# Fitting a minibinder to a DUF2442 domain

The surface this binder covers is mostly loop: the beginning of the target's chain, several nearby turns and one residue from a helix. The target is a DUF2442 domain-containing protein from Bacteroidales, and the binder is a helical miniprotein of 86 residues.

Target sequence: MMKLIWVTDAKVCNGYELLVTFNDGCRNIFDCRILLEGGNALYEPLQDAKAFKEIALDGWTVTWKDGTIDVAPEFLYEKGIPVE

Starting binder: SIKRRWLEYFKKVLEFAEEVIELAEERGGSEELLNFLETLREMIEEMIEELERVEDPEELREVIEKYLEEMKEIYNELEEILERIQ

This is the structural model for those sequences.
Amino acid sequence: MMKLIWVTDAKVCNGYELLVTFNDGCRNIFDCRILLEGGNALYEPLQDAKAFKEIALDGWTVTWKDGTIDVAPEFLYEKGIPVE
Amino acid sequence: SIKRRWLEYFKKVLEFAEEVIELAEERGGSEELLNFLETLREMIEEMIEELERVEDPEELREVIEKYLEEMKEIYNELEEILERIQ
């Protein structure tokens, strides 16, 4: 049975990490260097620490640059490390 | 595109609804339950179809904001029903 996951809150912490809260109440620390080092040119603007810190929530996931850069909520969920 | 990304998410809710309907049929769900689930599925399909037709970027944002809350409510309803029929 498919489980739908979306982000309800997110905060930038500890350099390039995000503290992400999901609709099921889980909280993960996600290391965004996974994105920066993965070879995907989409994320190159986030090499700038100021740009990285300016996150927003679009009601579904974490975004940057007015929604032009995003990350799948499932990725944050599966590749993040639970805090509790 | 942003529109295609949102359609993808809404279609996942549709897929979930179809899975709940299938399970309810397997478990001998009442006609009343099955009719309600079908109504939810039809609501999801209508919202997807309306989103597909929107071309204006300002209208697109407004439609997404309206339907996202409704989709989350429908998803939560489906999840509650799933828990009761399992």

All structures and binding effects here are computed, not measured. Each round edits the incumbent, the best binder so far, and is compared with it.

## Round 1: L82E

Is the L82E variant's binding stronger or weaker?

Prediction: Neither; about equal.

The edit puts a charge in place of a leucine in the binder's helix 3. Neither version can be placed reliably on the target, so there are no contacts to compare. The starting design stays.

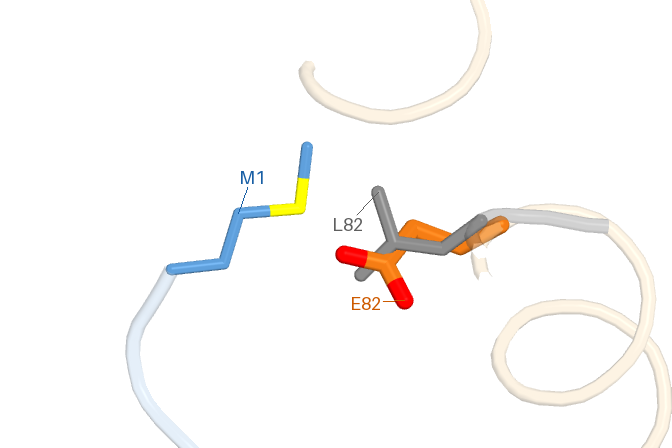
L82E near target Met1, with the old side chain gray, the new one orange and target residues blue. These views use one predicted model apiece and draw its polar contacts as dashes; the text goes by what most predictions agree on, which may be fewer bonds.

## Round 2: E19T + K72Y

How does E19T + K72Y fare against the target, compared with the incumbent?

Prediction: It fares worse.

Helix 1 loses an acid and helix 3 trades a lysine for an aromatic ring. Placement remains uncertain, so contacts cannot explain the decline. Both edits are dropped.

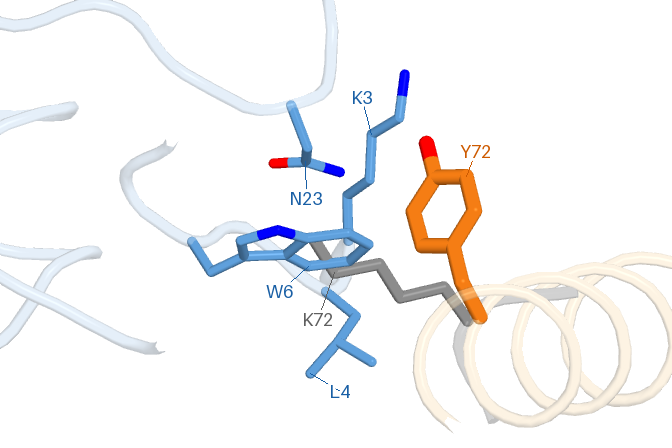
K72Y with target Lys3, Leu4, Trp6 and Asn23, the old binder laid onto the new pose.

## Round 3: F16Y + E19G

Would F16Y + E19G count as affinity maturation?

Prediction: Yes, affinity rises greatly.

A defined interface appears. On helix 1, binder Tyr16 lies against target Met1 and Met2, while binder Gly19 grazes Met1. Methionine suits an aromatic neighbor, and removing the glutamate may make room, but the credit cannot be divided. Both edits carry forward.

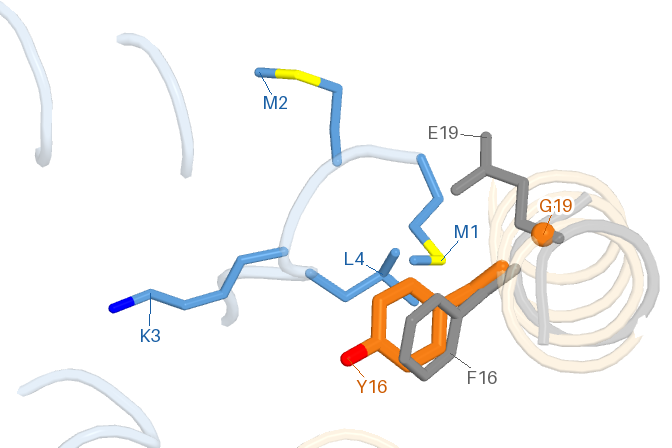
F16Y + E19G with target Met1, Met2, Lys3 and Leu4.

## Round 4: R5H + W6L

Does R5H + W6L hold the target more tightly?

Prediction: Seemingly not; its grip loosens sharply.

In the incumbent's helix 1, Arg5 forms a salt bridge with target Asp70, and Trp6 rests against target Asp58 and Trp60. The variant has no dependable placement. Histidine is shorter and mostly neutral, and leucine offers less surface, so either edit could be responsible. Neither is kept.

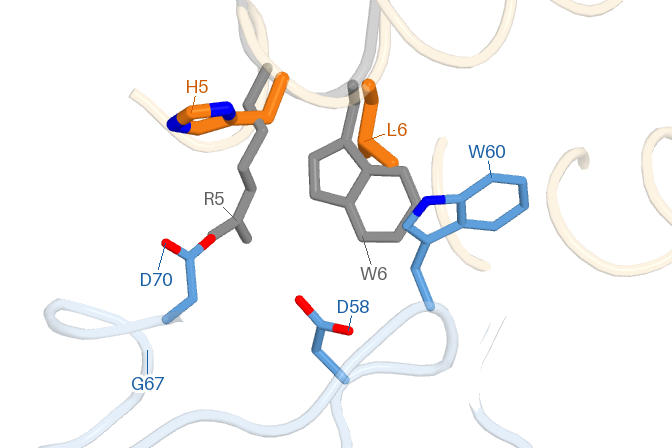
R5H + W6L laid onto the earlier pose, with target Asp58, Trp60, Gly67 and Asp70.

## Round 5: Y16A + K72V

Does Y16A + K72V hold on as well as the incumbent?

Prediction: No, far less well.

Binder Tyr16 covers the target's two opening methionines, while binder Lys72 lies along target Trp6 and hydrogen-bonds to the backbone of target Gly59. The short replacements probably cannot do these jobs, and the pose becomes uncertain. The pair is discarded.

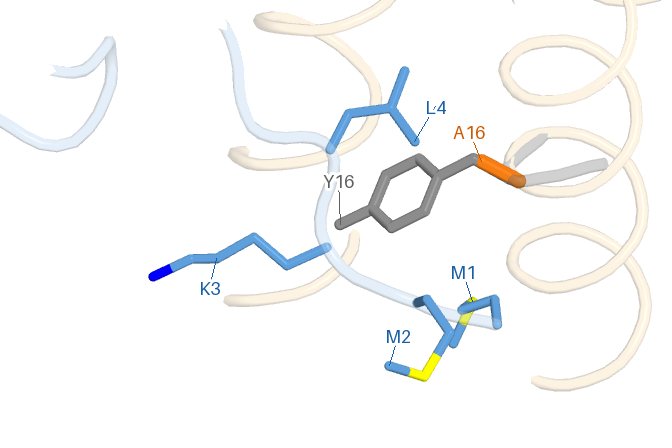
Y16A laid onto the earlier pose, with target Met1, Met2, Lys3 and Leu4.

## Round 6: K12W + E79D

Is binding stronger or weaker with K12W + E79D?

Prediction: Much weaker.

Lys12, on binder helix 1, touches target Leu4 and pairs with target Glu74. Tryptophan keeps Leu4 and adds target Met2, but forfeits the salt bridge. Binder position 79 has no lasting contact either way.

Elsewhere, binder Met71 gains target Trp60, while binder Trp6, Val13 and Tyr16 lose target Asp58, Leu4 and Met2, respectively. The bulky ring may be shifting the interface. The incumbent stays.

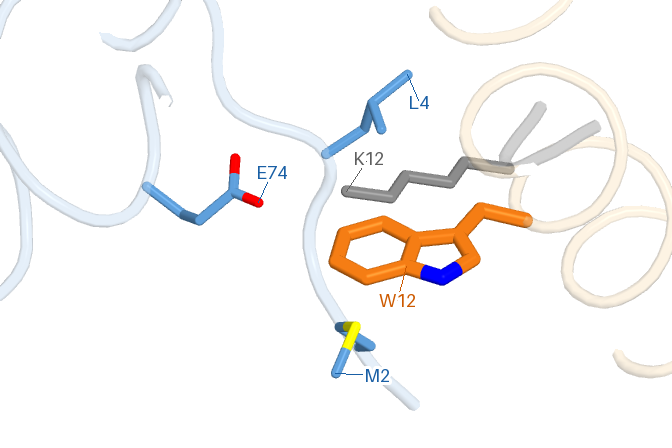
K12W with target Met2, Leu4 and Glu74.

## Round 7: R5H + K12F

How does R5H + K12F compare with the incumbent?

Prediction: It fares far worse.

These edits replace the binder's partners for target Asp70 and Glu74, and the variant cannot be placed with any certainty. Losing two salt bridges together is a plausible cause. Both edits are dropped.

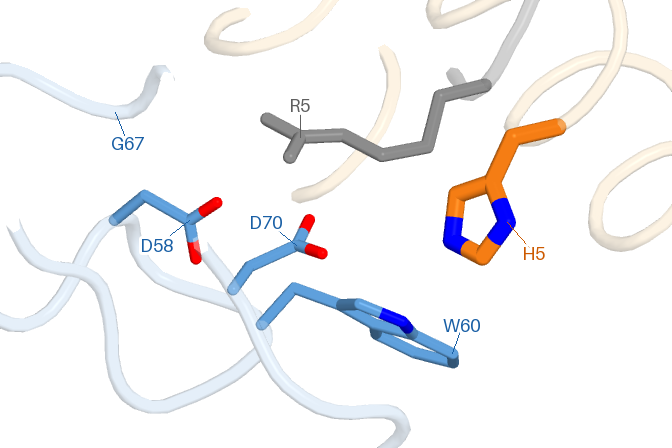
R5H with target Asp58, Trp60, Gly67 and Asp70.

## Round 8: V13I + Y75M

Would V13I + Y75M mature affinity?

Prediction: No, it erodes affinity severely.

Binder Val13 and Tyr75 reach target Leu4 from helices 1 and 3. Tyr75 also hydrogen-bonds to that leucine's backbone and touches target Trp6. Isoleucine may crowd the spot, and methionine lacks both ring and hydroxyl. No reliable pose remains, and neither edit is kept.

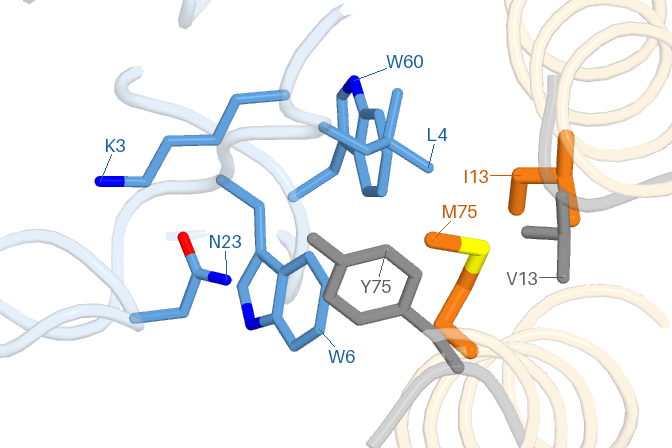
V13I + Y75M with target Lys3, Leu4, Trp6, Asn23 and Trp60.

## Round 9: Y16G + L68M

Does Y16G + L68M grip more tightly?

Prediction: Seemingly not; it is much looser.

Where binder Tyr16 covers target Met1 and Met2, glycine only brushes Met1. On binder helix 3, Leu68 meets target Gly59 and Trp60, but methionine keeps only Gly59. Both edits give up nonpolar contact, which probably explains the loss. The incumbent stays.

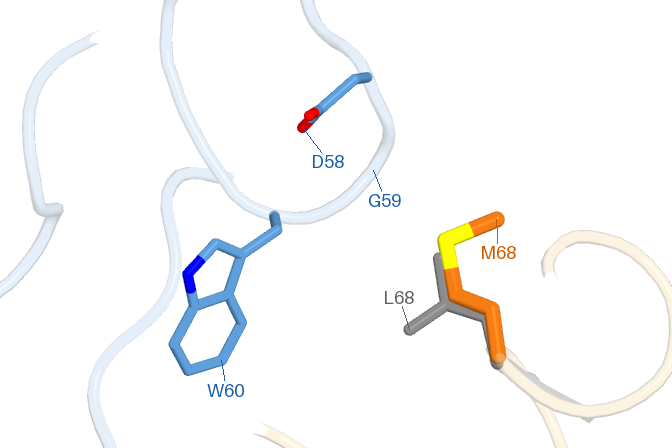
L68M with target Asp58, Gly59 and Trp60.

## Round 10: K12L

Does K12L hold on as well as before?

Prediction: No, much less well.

Like the binder's lysine, leucine touches target Leu4, but it cannot pair with target Glu74. This single edit suggests that position 12 needs its charge, consistent with the tryptophan and phenylalanine variants. Lys12 stays.

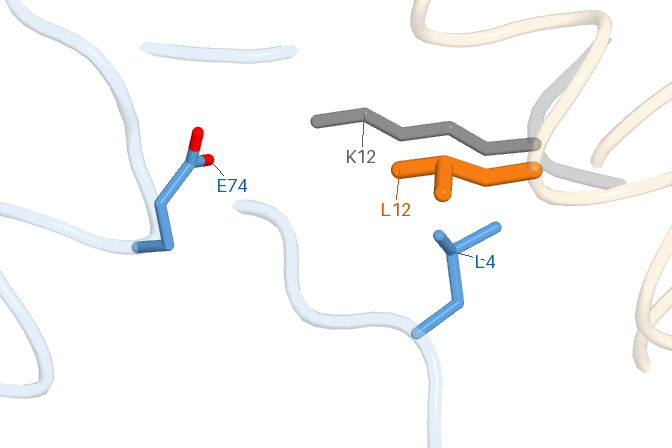
K12L with target Leu4 and Glu74.

## Round 11: E70P + E79A

Does E70P + E79A make binding stronger or weaker?

Prediction: Stronger.

Neither helix 3 position has a persistent target contact before or after, though binder Tyr16 gains target Leu4. The contacts leave the improvement largely unexplained. Removing two acids might ease repulsion from the target's acidic residues, but proline usually strains a helix, and neither edit is tested alone. Both carry forward.

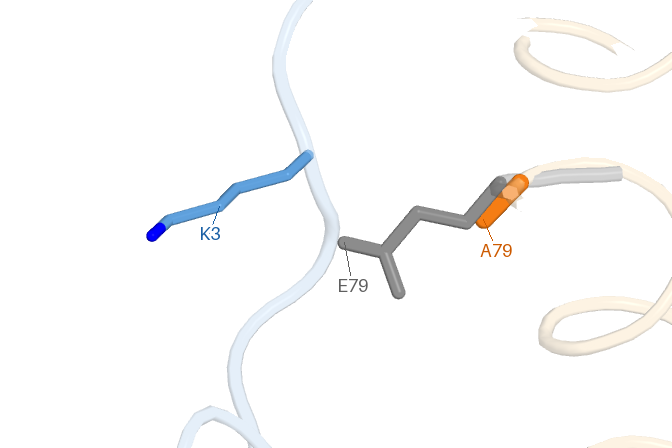
E79A with target Lys3.

## Round 12: R5Y + V20F

How does R5Y + V20F fare against the target?

Prediction: Far worse than the incumbent.

Binder Arg5 now bridges to target Asp58 and Asp70 and hydrogen-bonds to the backbone of target Gly67. Further along helix 1, Val20 touches target Met1. Tyrosine removes the charge, phenylalanine may crowd the methionine, and the placement becomes unreliable. Both are dropped.

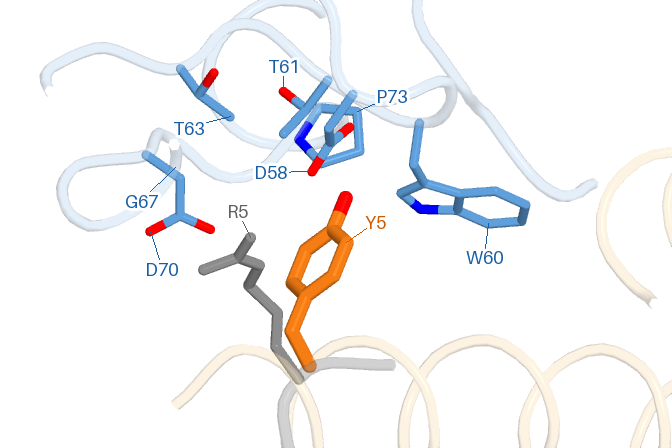
R5Y laid onto the earlier pose, with target Asp58, Trp60, Thr61, Asp70 and their neighbors.

## Round 13: K72M + N76A

Would K72M + N76A count as affinity maturation?

Prediction: No, affinity falls steeply.

Binder Lys72 touches target Trp6 and Trp60 and bonds to the target's Gly59 backbone, while binder Asn76 only skims that Trp6. The variant has no trustworthy pose. Methionine has similar reach but no amine, making position 72 the likelier cause, though this is not isolated. The incumbent stays.

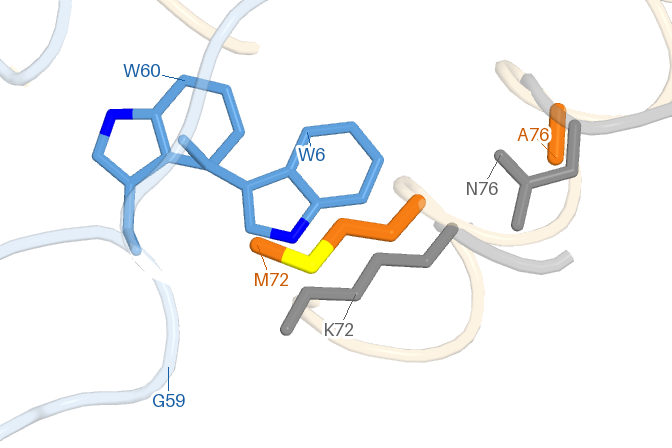
K72M + N76A with target Trp6, Gly59 and Trp60.

## Round 14: Y75F

Does Y75F hold the target more tightly?

Prediction: Seemingly not; its grip loosens greatly.

The binder's ring still meets target Leu4 and Trp6, but the hydrogen bond to the Leu4 backbone disappears. Binder Tyr16 also loses Leu4. Only a hydroxyl is removed, so its bond probably helps align this region. Tyr75 stays.

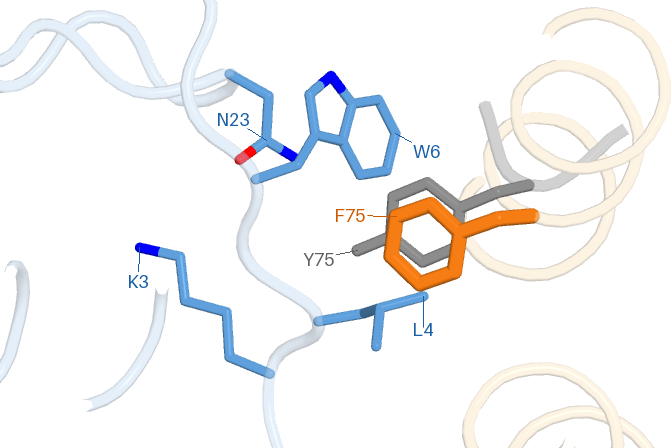
Y75F with target Lys3, Leu4, Trp6 and Asn23.

## Round 15: Y9R

Does Y9R hold on as well as the incumbent?

Prediction: Yes, and even better.

Tyr9, on binder helix 1, rests against target Trp60. Arginine keeps that contact and adds salt bridges to target Asp58 and Asp70, while binder Arg5 gives up its bridge to Asp58. A long, positive side chain seems well suited to an aromatic ring flanked by acids. The edit carries forward.

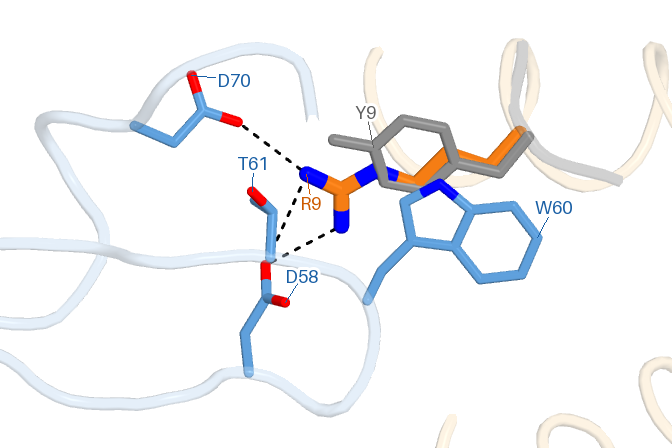
Y9R with target Asp58, Trp60, Thr61 and Asp70.

## Round 16: K12R

Is the K12R variant's binding stronger or weaker?

Prediction: Neither; about equal.

The binder's new arginine preserves the salt bridge to target Glu74 but loses contact with target Leu4. With leucine doing the reverse in round 10, charge appears to matter more here than that nonpolar contact. The incumbent keeps Lys12.

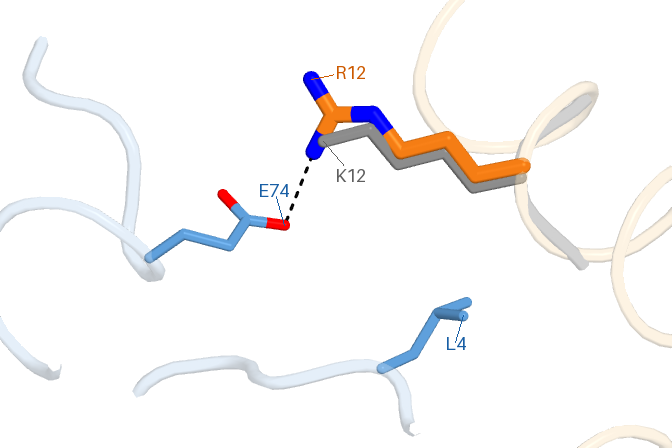
K12R with target Leu4 and Glu74.

## Round 17: G19N + E77I

How does G19N + E77I compare with the incumbent?

Prediction: It fares about equally.

Binder Asn19 touches target Met1 more fully than glycine does, while position 77, on binder helix 3, makes no sustained contact with either side chain. Glycine therefore seems dispensable at 19, but neither edit is adopted.

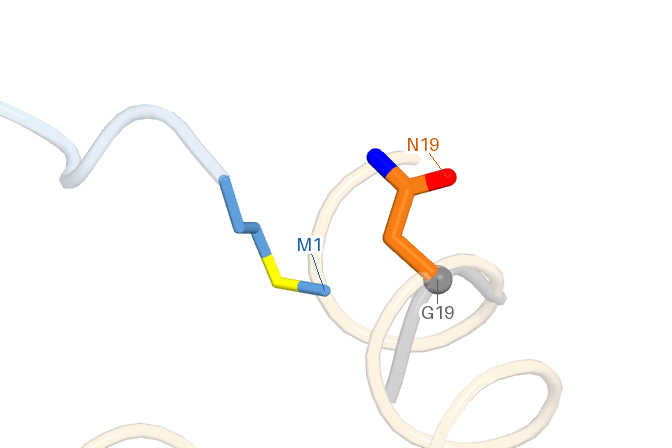
G19N with target Met1.

## What this target wants

The best design comes from round 15 and carries Y9R + F16Y + E19G + E70P + E79A. It is predicted to bind far better than the start, with a confidently modelled interface.

Final binder: SIKRRWLERFKKVLEYAEGVIELAEERGGSEELLNFLETLREMIEEMIEELERVEDPEELREVIEKYLEPMKEIYNELAEILERIQ

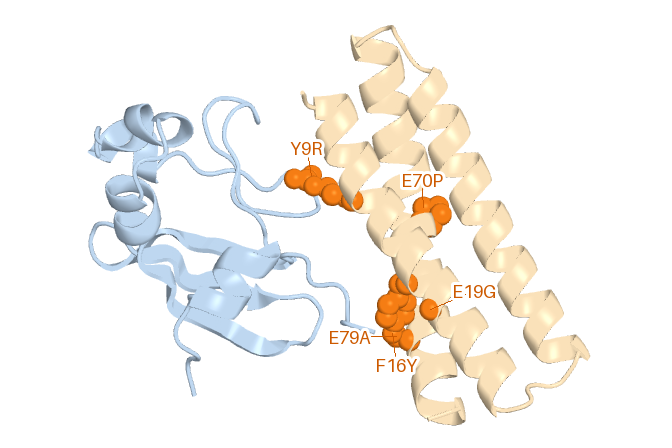
The final complex, with the target pale blue, the binder pale orange and side chains that differ from the start as orange spheres.

The predictions favor long, positive side chains on binder helix 1: arginine at 5 and 9 for target Asp70 and Asp58, and lysine or arginine at 12 for target Glu74.

They also favor nonpolar cover for the start of the target's chain. Binder Tyr16 spans target Met1, Met2 and Leu4, with binder Val13 on Leu4 and binder Val20, Leu23 and Leu82 around Met1. Binder Trp6, Arg9 and Leu68 surround target Trp60.

On helix 3, the favored side chains combine surface contact with a hydrogen bond: Tyr75 to the target's Leu4 backbone and Lys72 to its Gly59 backbone.

The clearest things to avoid, according to single-edit predictions, are removing the charge at 12 and the hydroxyl at 75. Replacing Arg5 or Lys72, or shrinking Tyr16, also looks costly, though that evidence comes only from paired edits.